Replacements in a minibinder designed against a bacterial acetyltransferase

The target was a GCN5-related N-acetyltransferase from Vibrio caribbeanicus.

Target sequence: METEIRTFIENDYLTLISWIDNEELNFQWGGPCFTFSLDLDQLWSHYKNSKVPPFILTVSSQPIGYVELVSESDFRFRICRVYIHDGFRGKGLAKKMLMQVIRLARENYRAKVLSLAVFKDNSVAKHCYQSLGFIEKQMIQRTFNEECWDLLMMEKNL

Starting binder sequence: MTMRQARRQLPRLLRRMREPGANATPAERERAMRWLLMILAAMVAVLIRRANGGPDDDDDADR

Predicted starting complex, target first:
């Protein structure tokens, strides 16, 4: 299955809104940055000051995945808000998308360290990140909707 | 996008366009118009699919 990553643009806003269609997914995907229901104003406000545009994974030009690369410093970037459309899960496409993002971060943004957070209970995502060379660093807790969530912070040196 | 999702987005945008905007620049008005056209195109696409007997484009994406 041939995949391509491209820049997320304004014409993709409605697609992303259609993907993030329930409150639990919105929190798991977007964290504290967004409030359910996702809308055009929230997306525009989030992206207008971004140093790195988000990315879309496509198969035959069809959008099937989303990922952000967020600058934390000149050489440190965080991979955030990873999403694969439900009909395309379980096919190794998240790994293919992340391999392309890692390459972009190294080559286009001169990243030295990539970081990410994954919910403790998301073992599938954790194993995917480990297969890409990310190493566990620490566990942190966050509260949302009166619930406490354990997040595993992971890093990869480039 | 489903008709339900489009129906949710349209009132939010229309209210924004109708508010008296001391702060509404030409760029802000152009952006609102682009978004209106995007929503309307999505709704038309749903109606065309329904006329041709196709399924709704409702997506229950999960992580």
């Amino acid at each position: 299955m041939e995949t391509e990553i491209r820049t997320f643009i304004e014409n993709d806003y409605l697609t992303l809104i259609s993907w993030i269609d329930n409150e639990e997914l919105n929190f798991q995907w977007g964290g504290p940055c967004f409030t359910f229901s996702l809308d055009l104003d929230q997306l525009w406000s989030h992206y207008k000051n971004s140093k790195v545009p988000p990315f879309i994974l496509t198969v035959s030009s069809q959008p099937i995945g989303y990922v952000e690369l967020v600058s934390e410093s000149d050489f440190r970037f965080r991979i955030c808000r990873v999403y694969i459309h439900d009909g395309f899960r379980g096919k190794g496409l998240a790994k293919k998308m992340l391999m392309q993002v890692i390459r972009l971060a190294r080559e286009n943004y001169r990243a030295k360290v990539l970081s990410l957070a994954v919910f403790k209970d998301n073992s599938v995502a954790k194993h995917c990140y480990q297969s890409l060379g990310f190493i566990e660093k620490q566990m942190i807790q966050r509260t949302f909707n009166e619930e406490c969530w354990d997040l595993l912070m992971m890093e990869k040196n480039l | 996008m489903t008709m339900r999702q489009a129906r949710r987005q349209l009132p939010r945008l229309l209210r924004r366009m109708r508010e008296p905007g001391a702060n509404a620049t030409p760029a802000e008005r152009e952006r609102a118009m682009r978004w209106l056209l995007m929503i309307l195109a999505a709704m038309v696409a749903v109606l065309i699919r329904r006329a041709n007997g196709g399924p709704d484009d409702d997506d229950d994406a999960d992580r």

All structures and changes in binding described here came from a computational model that evaluated predicted interfaces, and none was measured.

The first mutant changed arginine 31 to histidine in the binder's second helix, where the arginine had rested against the target's Trp44. Predicted binding was greatly reduced relative to the starting design, and no reliable pose emerged. Arginine can lay its long side chain and flat, charged tip across an aromatic ring, which the shorter, mostly neutral histidine probably could not reproduce.

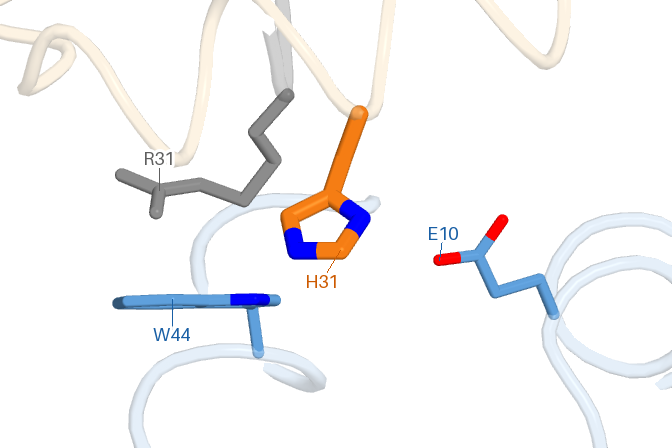
Arginine 31 to histidine near Glu10 and Trp44, with the old side chain gray, the new one orange and the target's residues blue. Here and below, any dashes link polar atoms that lie close in one sampled model; the text counts only contacts that most of the models share.

Next came methionine 1 to valine, at the binder's N-terminus, which lay against the target's Leu14. Predicted binding was essentially unchanged, so the starting design remained the best design so far. Valine touched the target's Leu14 and Thr15, while neighboring contacts shifted and the binder's Gln9 lost a hydrogen bond. A smaller nonpolar side chain apparently sufficed here.

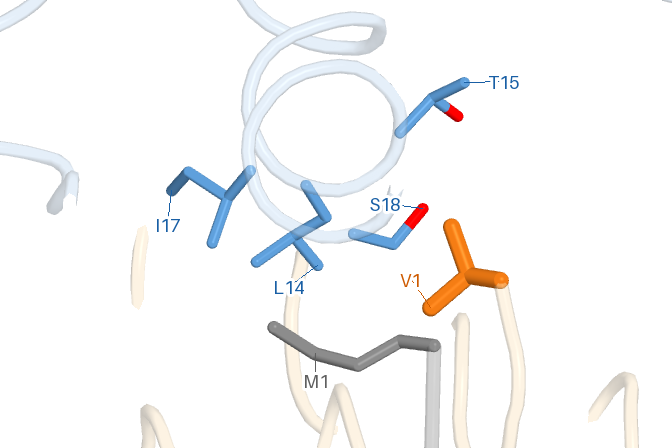
Methionine 1 to valine, with the target's Leu14, Thr15, Ile17 and Ser18.

In the first helix, the replacement of arginine 16 to lysine altered a residue that touched the target's Asp41 and formed a salt bridge with it. The modelled interface neither improved nor deteriorated. Lysine stayed against Asp41 without the bridge, suggesting that a nearby positive charge was enough.

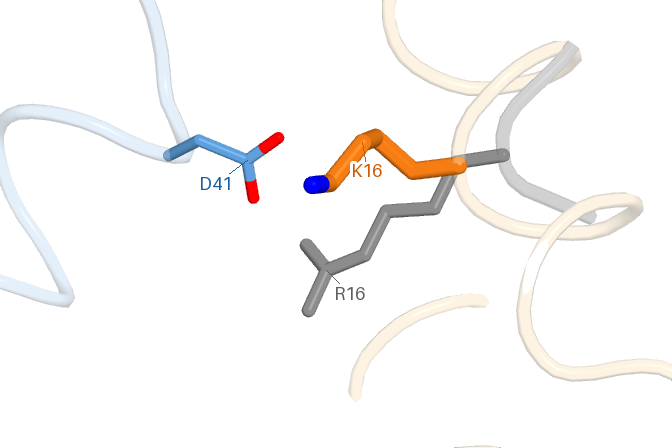
Arginine 16 to lysine, with the target's Asp41.

One mutant combined alanine 61 to valine with arginine 63 to threonine at the binder's C-terminal end, where neither residue had a persistent target contact. Predicted binding stayed about level. The new residues also made no lasting contact, which probably explained the tolerance.

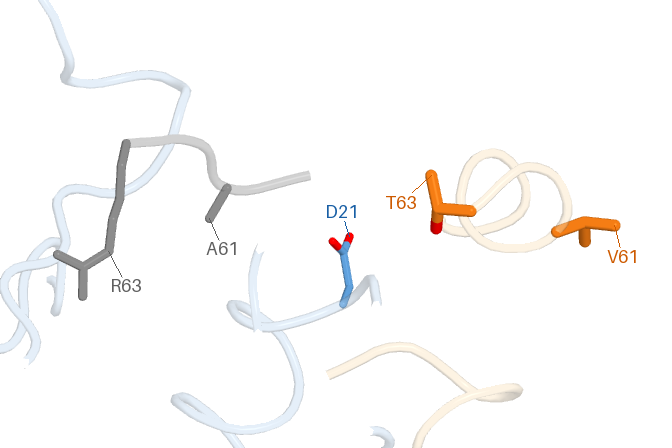
Arginine 63 to threonine and alanine 61 to valine near the target's Asp21, with the old binder laid onto the new pose.

Glutamate 30 to alanine was paired with methionine 38 to leucine in the second helix. Glu30 had no stable target contact, whereas Met38 lay against the target's Glu10 and Leu14. The modelled interface deteriorated severely, leaving no dependable pose. Branched leucine may have fitted poorly where flexible methionine had lain, although an effect of removing Glu30 could not be excluded.

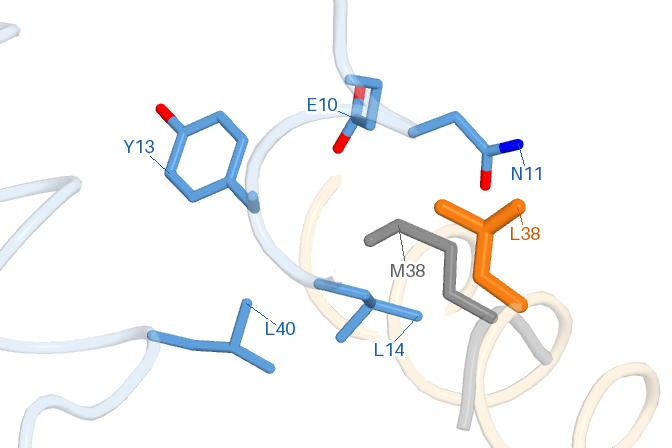
Methionine 38 to leucine, with the target's Glu10, Asn11, Tyr13, Leu14 and Leu40.

Isoleucine 39 to leucine came with aspartate 62 to glutamate. The binder's Ile39 had nestled against the target's Leu14 and Leu40, while Asp62 had no regular partner. There was no appreciable change in predicted binding. Leucine kept the Leu14 contact but lost Leu40, the glutamate stayed free, and the binder's Met1 reached the target's Ile17. Retaining a hydrophobic side chain of the same size seemed adequate.

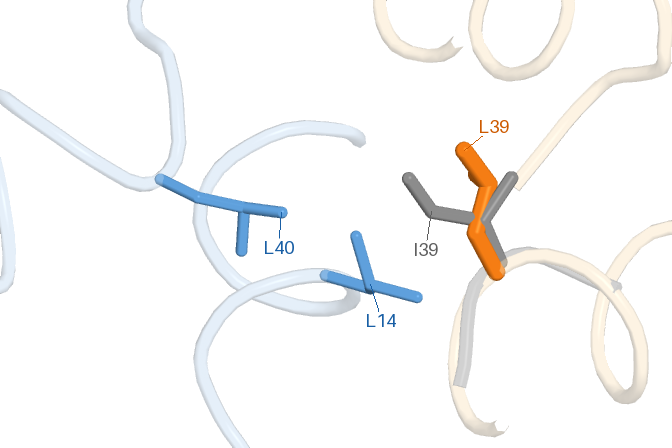
Isoleucine 39 to leucine, with the target's Leu14 and Leu40.

Another mutant carried arginine 34 to threonine and aspartate 62 to tryptophan. Arg34, in the second helix, had formed a salt bridge with the target's Glu10, and Asp62 lay outside the interface. Predicted binding fell sharply, and the binder could not be placed with confidence. Loss of the charge pair was the likelier cause, though the bulky tryptophan might have contributed.

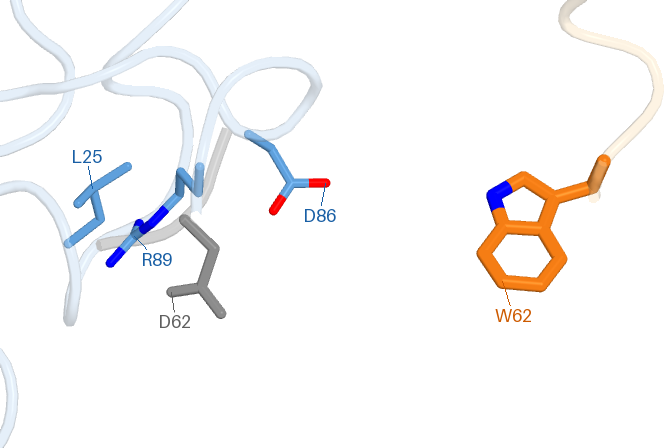
Aspartate 62 to tryptophan near the target's Leu25, Asp86 and Arg89, with the mutant laid onto the earlier design's pose.

Arginine 34 to glutamine altered the same partner of the target's Glu10, with no accompanying replacement. The modelled interface deteriorated greatly, and the pose was uncertain. Glutamine can donate hydrogen bonds but is shorter and uncharged, so the position appeared to need arginine's charge, its reach, or both.

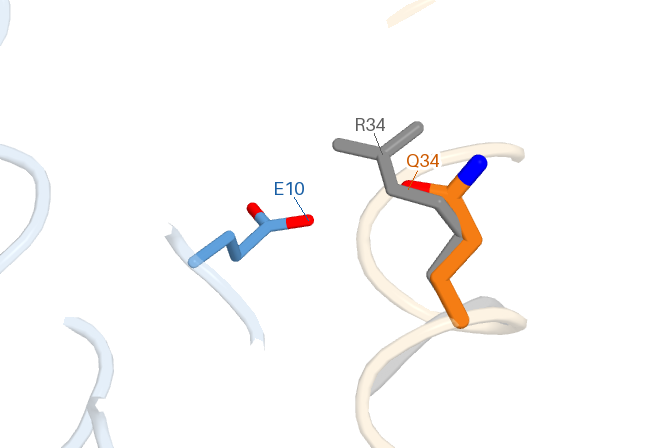
Arginine 34 to glutamine near the target's Glu10, with the mutant laid onto the earlier design's pose.

Glutamine 9 to leucine was combined with alanine 42 to leucine. From the first helix, Gln9 had touched the target's Ile17 and Asp39 and hydrogen-bonded to the backbone of its Leu38. Ala42, in the second helix, only grazed the target's Leu14. Predicted binding was much reduced, with no trustworthy pose. A leucine side chain cannot make that hydrogen bond, and added bulk at position 42 might also have crowded the interface.

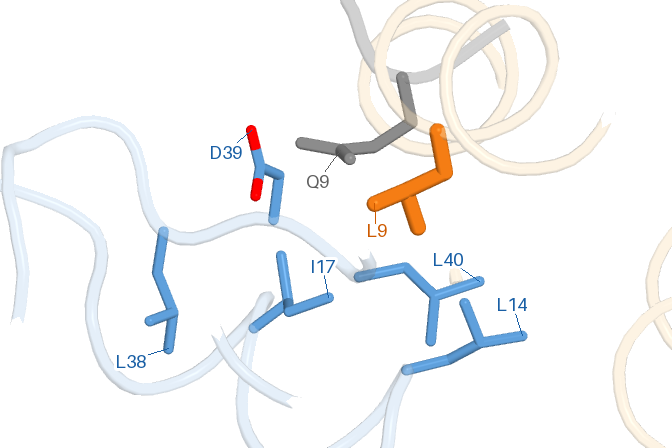
Glutamine 9 to leucine, with the target's Leu14, Ile17, Leu38, Asp39 and Leu40.

Arginine 34 to alanine and alanine 42 to proline changed the binder residues that bridged to the target's Glu10 and brushed its Leu14, respectively. A large deterioration of the modelled interface followed, and no clear pose was found. Either replacement could have been responsible, since alanine cannot form the salt bridge and proline tends to disrupt a helix.

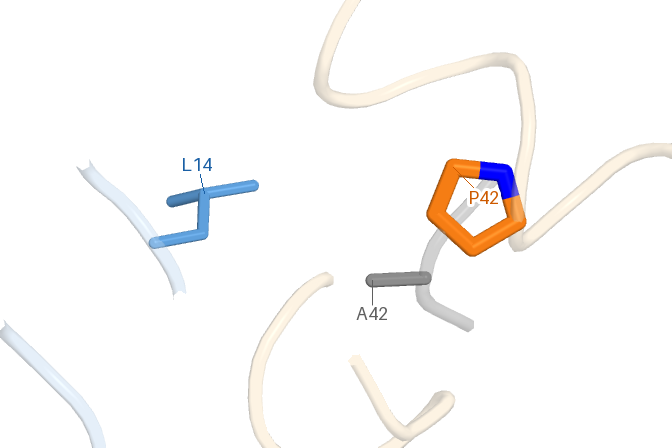
Alanine 42 to proline, with the target's Leu14.

Glutamine 9 to glutamate exchanged an amide for a carboxylate beside the target's Ile17, Asp39 and Leu38 backbone. Predicted binding was reduced, and the pose was unreliable. Although similar in shape, charged glutamate cannot donate a hydrogen bond, and it was probably repelled by Asp39.

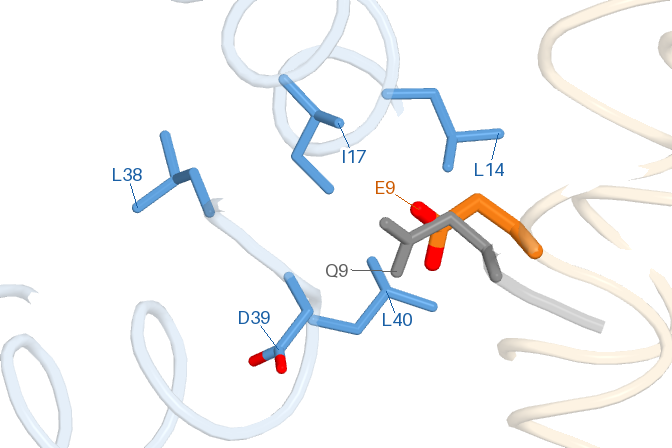
Glutamine 9 to glutamate, with the target's Leu14, Ile17, Leu38, Asp39 and Leu40.

Methionine 1 to phenylalanine and arginine 31 to phenylalanine put rings at the binder positions facing the target's Leu14 and Trp44, respectively. The modelled interface deteriorated markedly and yielded no convincing pose. As with histidine, a ring may have been a poor substitute for Arg31, but the two replacements could not be separated.

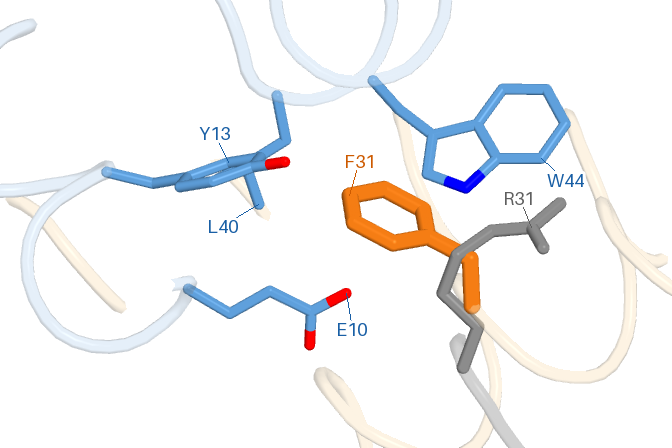
Arginine 31 to phenylalanine, with the target's Glu10, Tyr13, Leu40 and Trp44.

Arginine 34 to glycine, at the salt bridge with the target's Glu10, was joined by alanine 61 to leucine, outside the interface. Predicted binding dropped steeply, with no secure placement of the binder. This matched every other mutant lacking Arg34, and glycine may also have loosened the helix. The leucine's share was unknown.

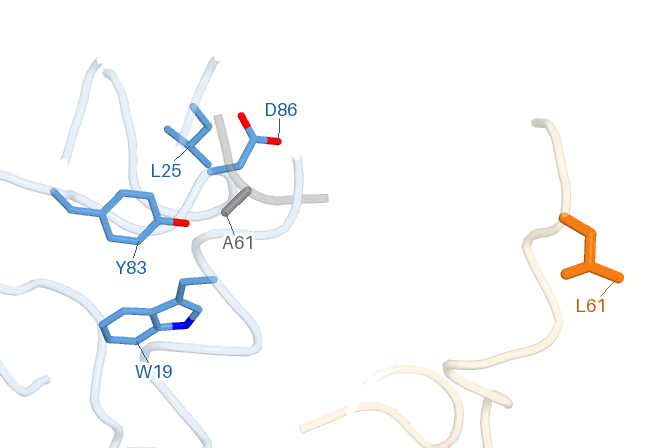
Alanine 61 to leucine near the target's Trp19, Leu25, Tyr83 and Asp86, with the mutant laid onto the earlier design's pose.

Aspartate 59 to glutamate lengthened a side chain in the binder's third helix that had no consistent target contact. The modelled interface held steady, and the starting design was still the best design so far. Glutamate likewise found no partner, although the binder's Met1 gained contact with the target's Ile17. Keeping the same charge away from the interface presumably altered little.

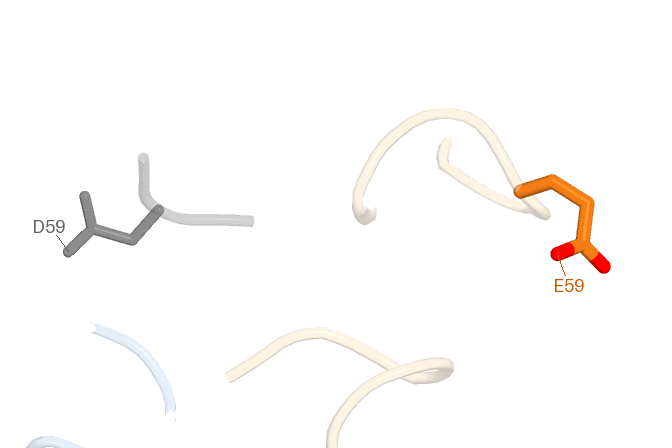
Aspartate 59 to glutamate, with the old binder laid onto the new pose and no target residue close enough to draw.

Proline 20 to lysine, in the first helix, accompanied alanine 45 to arginine, in the second. Neither original residue had a sustained target contact. Predicted binding was improved, and this mutant became the best design so far, with both replacements carried forward. The new side chains made no steady contact either, but the binder's Met1 reached the target's Ile17 and its Arg12 hydrogen-bonded to the target's Leu38 backbone. Removing proline may have steadied the helix, or extra positive charge may have suited this acidic surface. Neither replacement was tested alone.

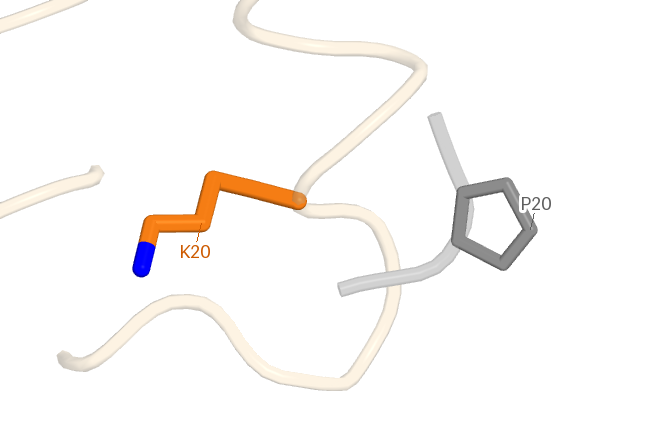
Proline 20 to lysine, with the old binder laid onto the new pose and no target residue close enough to draw.

On that background, proline 11 to alanine changed a first-helix residue with no lasting target contact. The modelled interface improved greatly, making this the best design so far and the basis for further mutants. Alanine itself did not engage the target. The binder's Met1 gained contact with the target's Ser18, while Gln5 and Arg12 lost hydrogen bonds to the target's backbone, so contacts alone did not explain the gain. Alanine favors helices and restores the backbone NH that proline lacks, which may have stabilized the segment presenting the binder's Gln9 and Arg12.

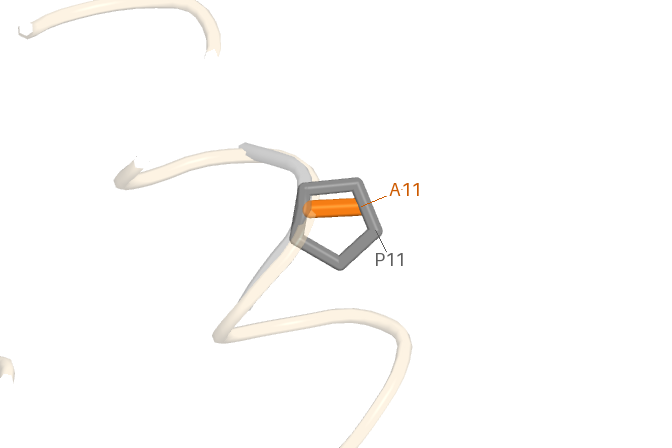
Proline 11 to alanine, with no target residue close enough to draw.

Methionine 1 to tyrosine was then combined with methionine 38 to aspartate. Met1 had lain against the target's Leu14, Ile17 and Ser18, and Met38 against its Glu10 and Leu14. Compared with the best design so far, predicted binding was greatly reduced. Tyrosine lost Ile17, and aspartate only skimmed the target's Asn11 and Leu14, though the binder's Arg12 gained contact with the target's Ser37. A short, negative side chain probably suited neither hydrophobic Leu14 nor acidic Glu10, but tyrosine may have shared the blame.

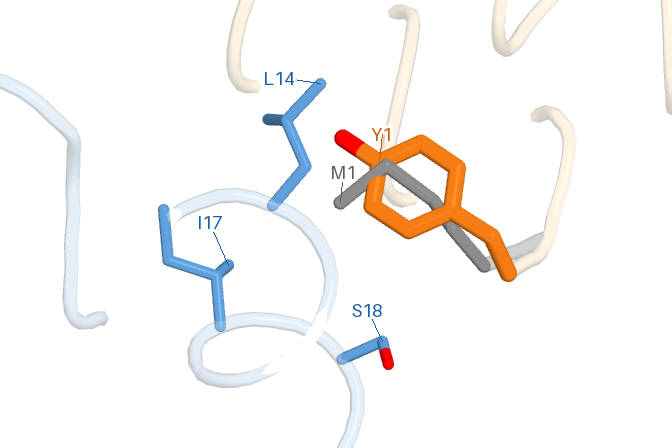
Methionine 1 to tyrosine, with the target's Leu14, Ile17 and Ser18.

Glutamine 9 to arginine placed a longer, positive side chain where the amide had met the target's Ile17, Asp39 and Leu38 backbone. The modelled interface deteriorated substantially. Arginine kept Ile17 and the backbone hydrogen bond but lost Asp39. The binder's Arg16 and Arg31 gained salt bridges to the target's Asp39 and Asp41, respectively, while its Trp35 lost the hydrogen bond to Glu10 and the contact with Asp41. The larger residue apparently shifted the fit in a way that new charge pairs could not offset.

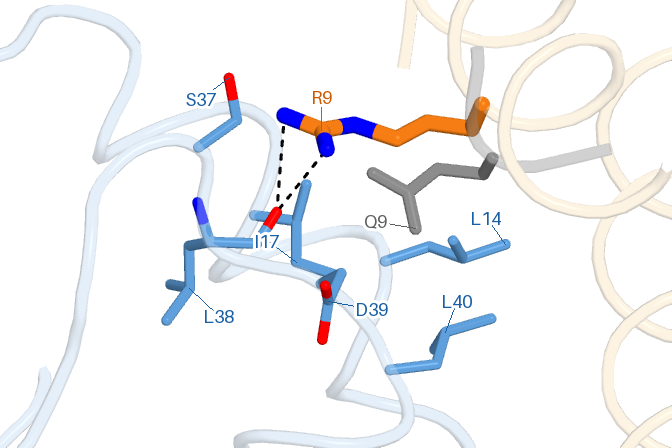
Glutamine 9 to arginine, with the target's Leu14, Ile17, Ser37, Leu38, Asp39 and Leu40.

Glutamine 9 to histidine, at the same site, was paired with arginine 16 to aspartate, at the salt bridge with the target's Asp41. Here predicted binding was reduced by a wide margin. Histidine touched the target's Leu14 and Ile17 but lost Asp39 and the backbone hydrogen bond, and the new aspartate sat close to the like-charged Asp41. The binder's Met1 and Gln5 also left the target's Ser18. Both poorer fit and charge repulsion were plausible causes.

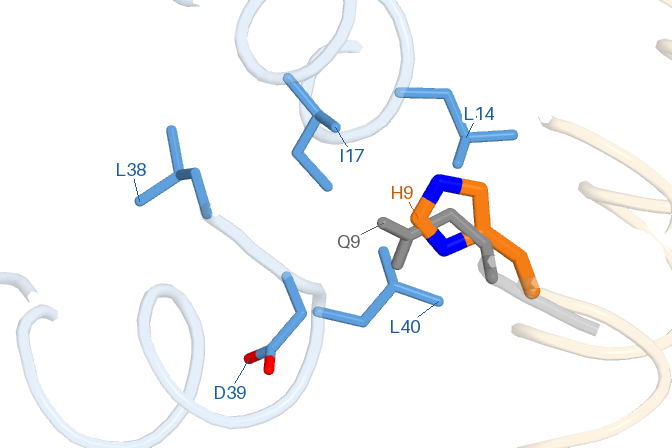
Glutamine 9 to histidine, with the target's Leu14, Ile17, Leu38, Asp39 and Leu40.

The best design overall carried proline 11 to alanine, proline 20 to lysine and alanine 45 to arginine. Its interface was modelled with confidence, and its predicted binding was greatly improved over the start.

Final binder sequence: MTMRQARRQLARLLRRMREKGANATPAERERAMRWLLMILAAMVRVLIRRANGGPDDDDDADR

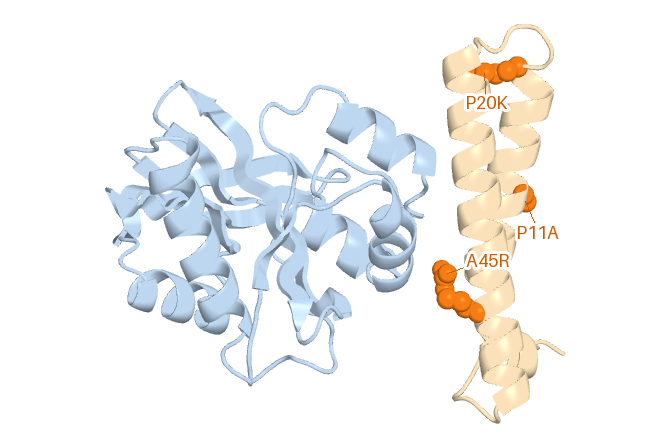
The whole final complex, with the target pale blue, the binder pale orange and side chains that differ from the start as orange spheres.

For this target, the predictions favored a nonpolar center bordered by positive charge. The binder's Met1, Met38 and Ile39 covered the target's Leu14, with valine tolerated at position 1 and leucine at 39. Trp35, never replaced, lay against the target's Leu40, Asp41 and Trp44 and hydrogen-bonded to its Glu10. Around this center, the binder's Arg34, Arg12 and Arg16 paired with the target's Glu10, Asp39 and Asp41, and Arg31 rested on Trp44. Lysine was acceptable at 16, but no tested substitute served at 31 or 34. At position 9, glutamine's neutral amide was preferred to every alternative tried.

The predictions argued against losing Arg31, Arg34 or Gln9, against acidic residues facing the target's carboxylates and, less certainly, against replacing Met38. The predicted gains came from positions without steady target contact, most clearly from removing Pro11, suggesting a preference for regular helices supporting the existing contact residues.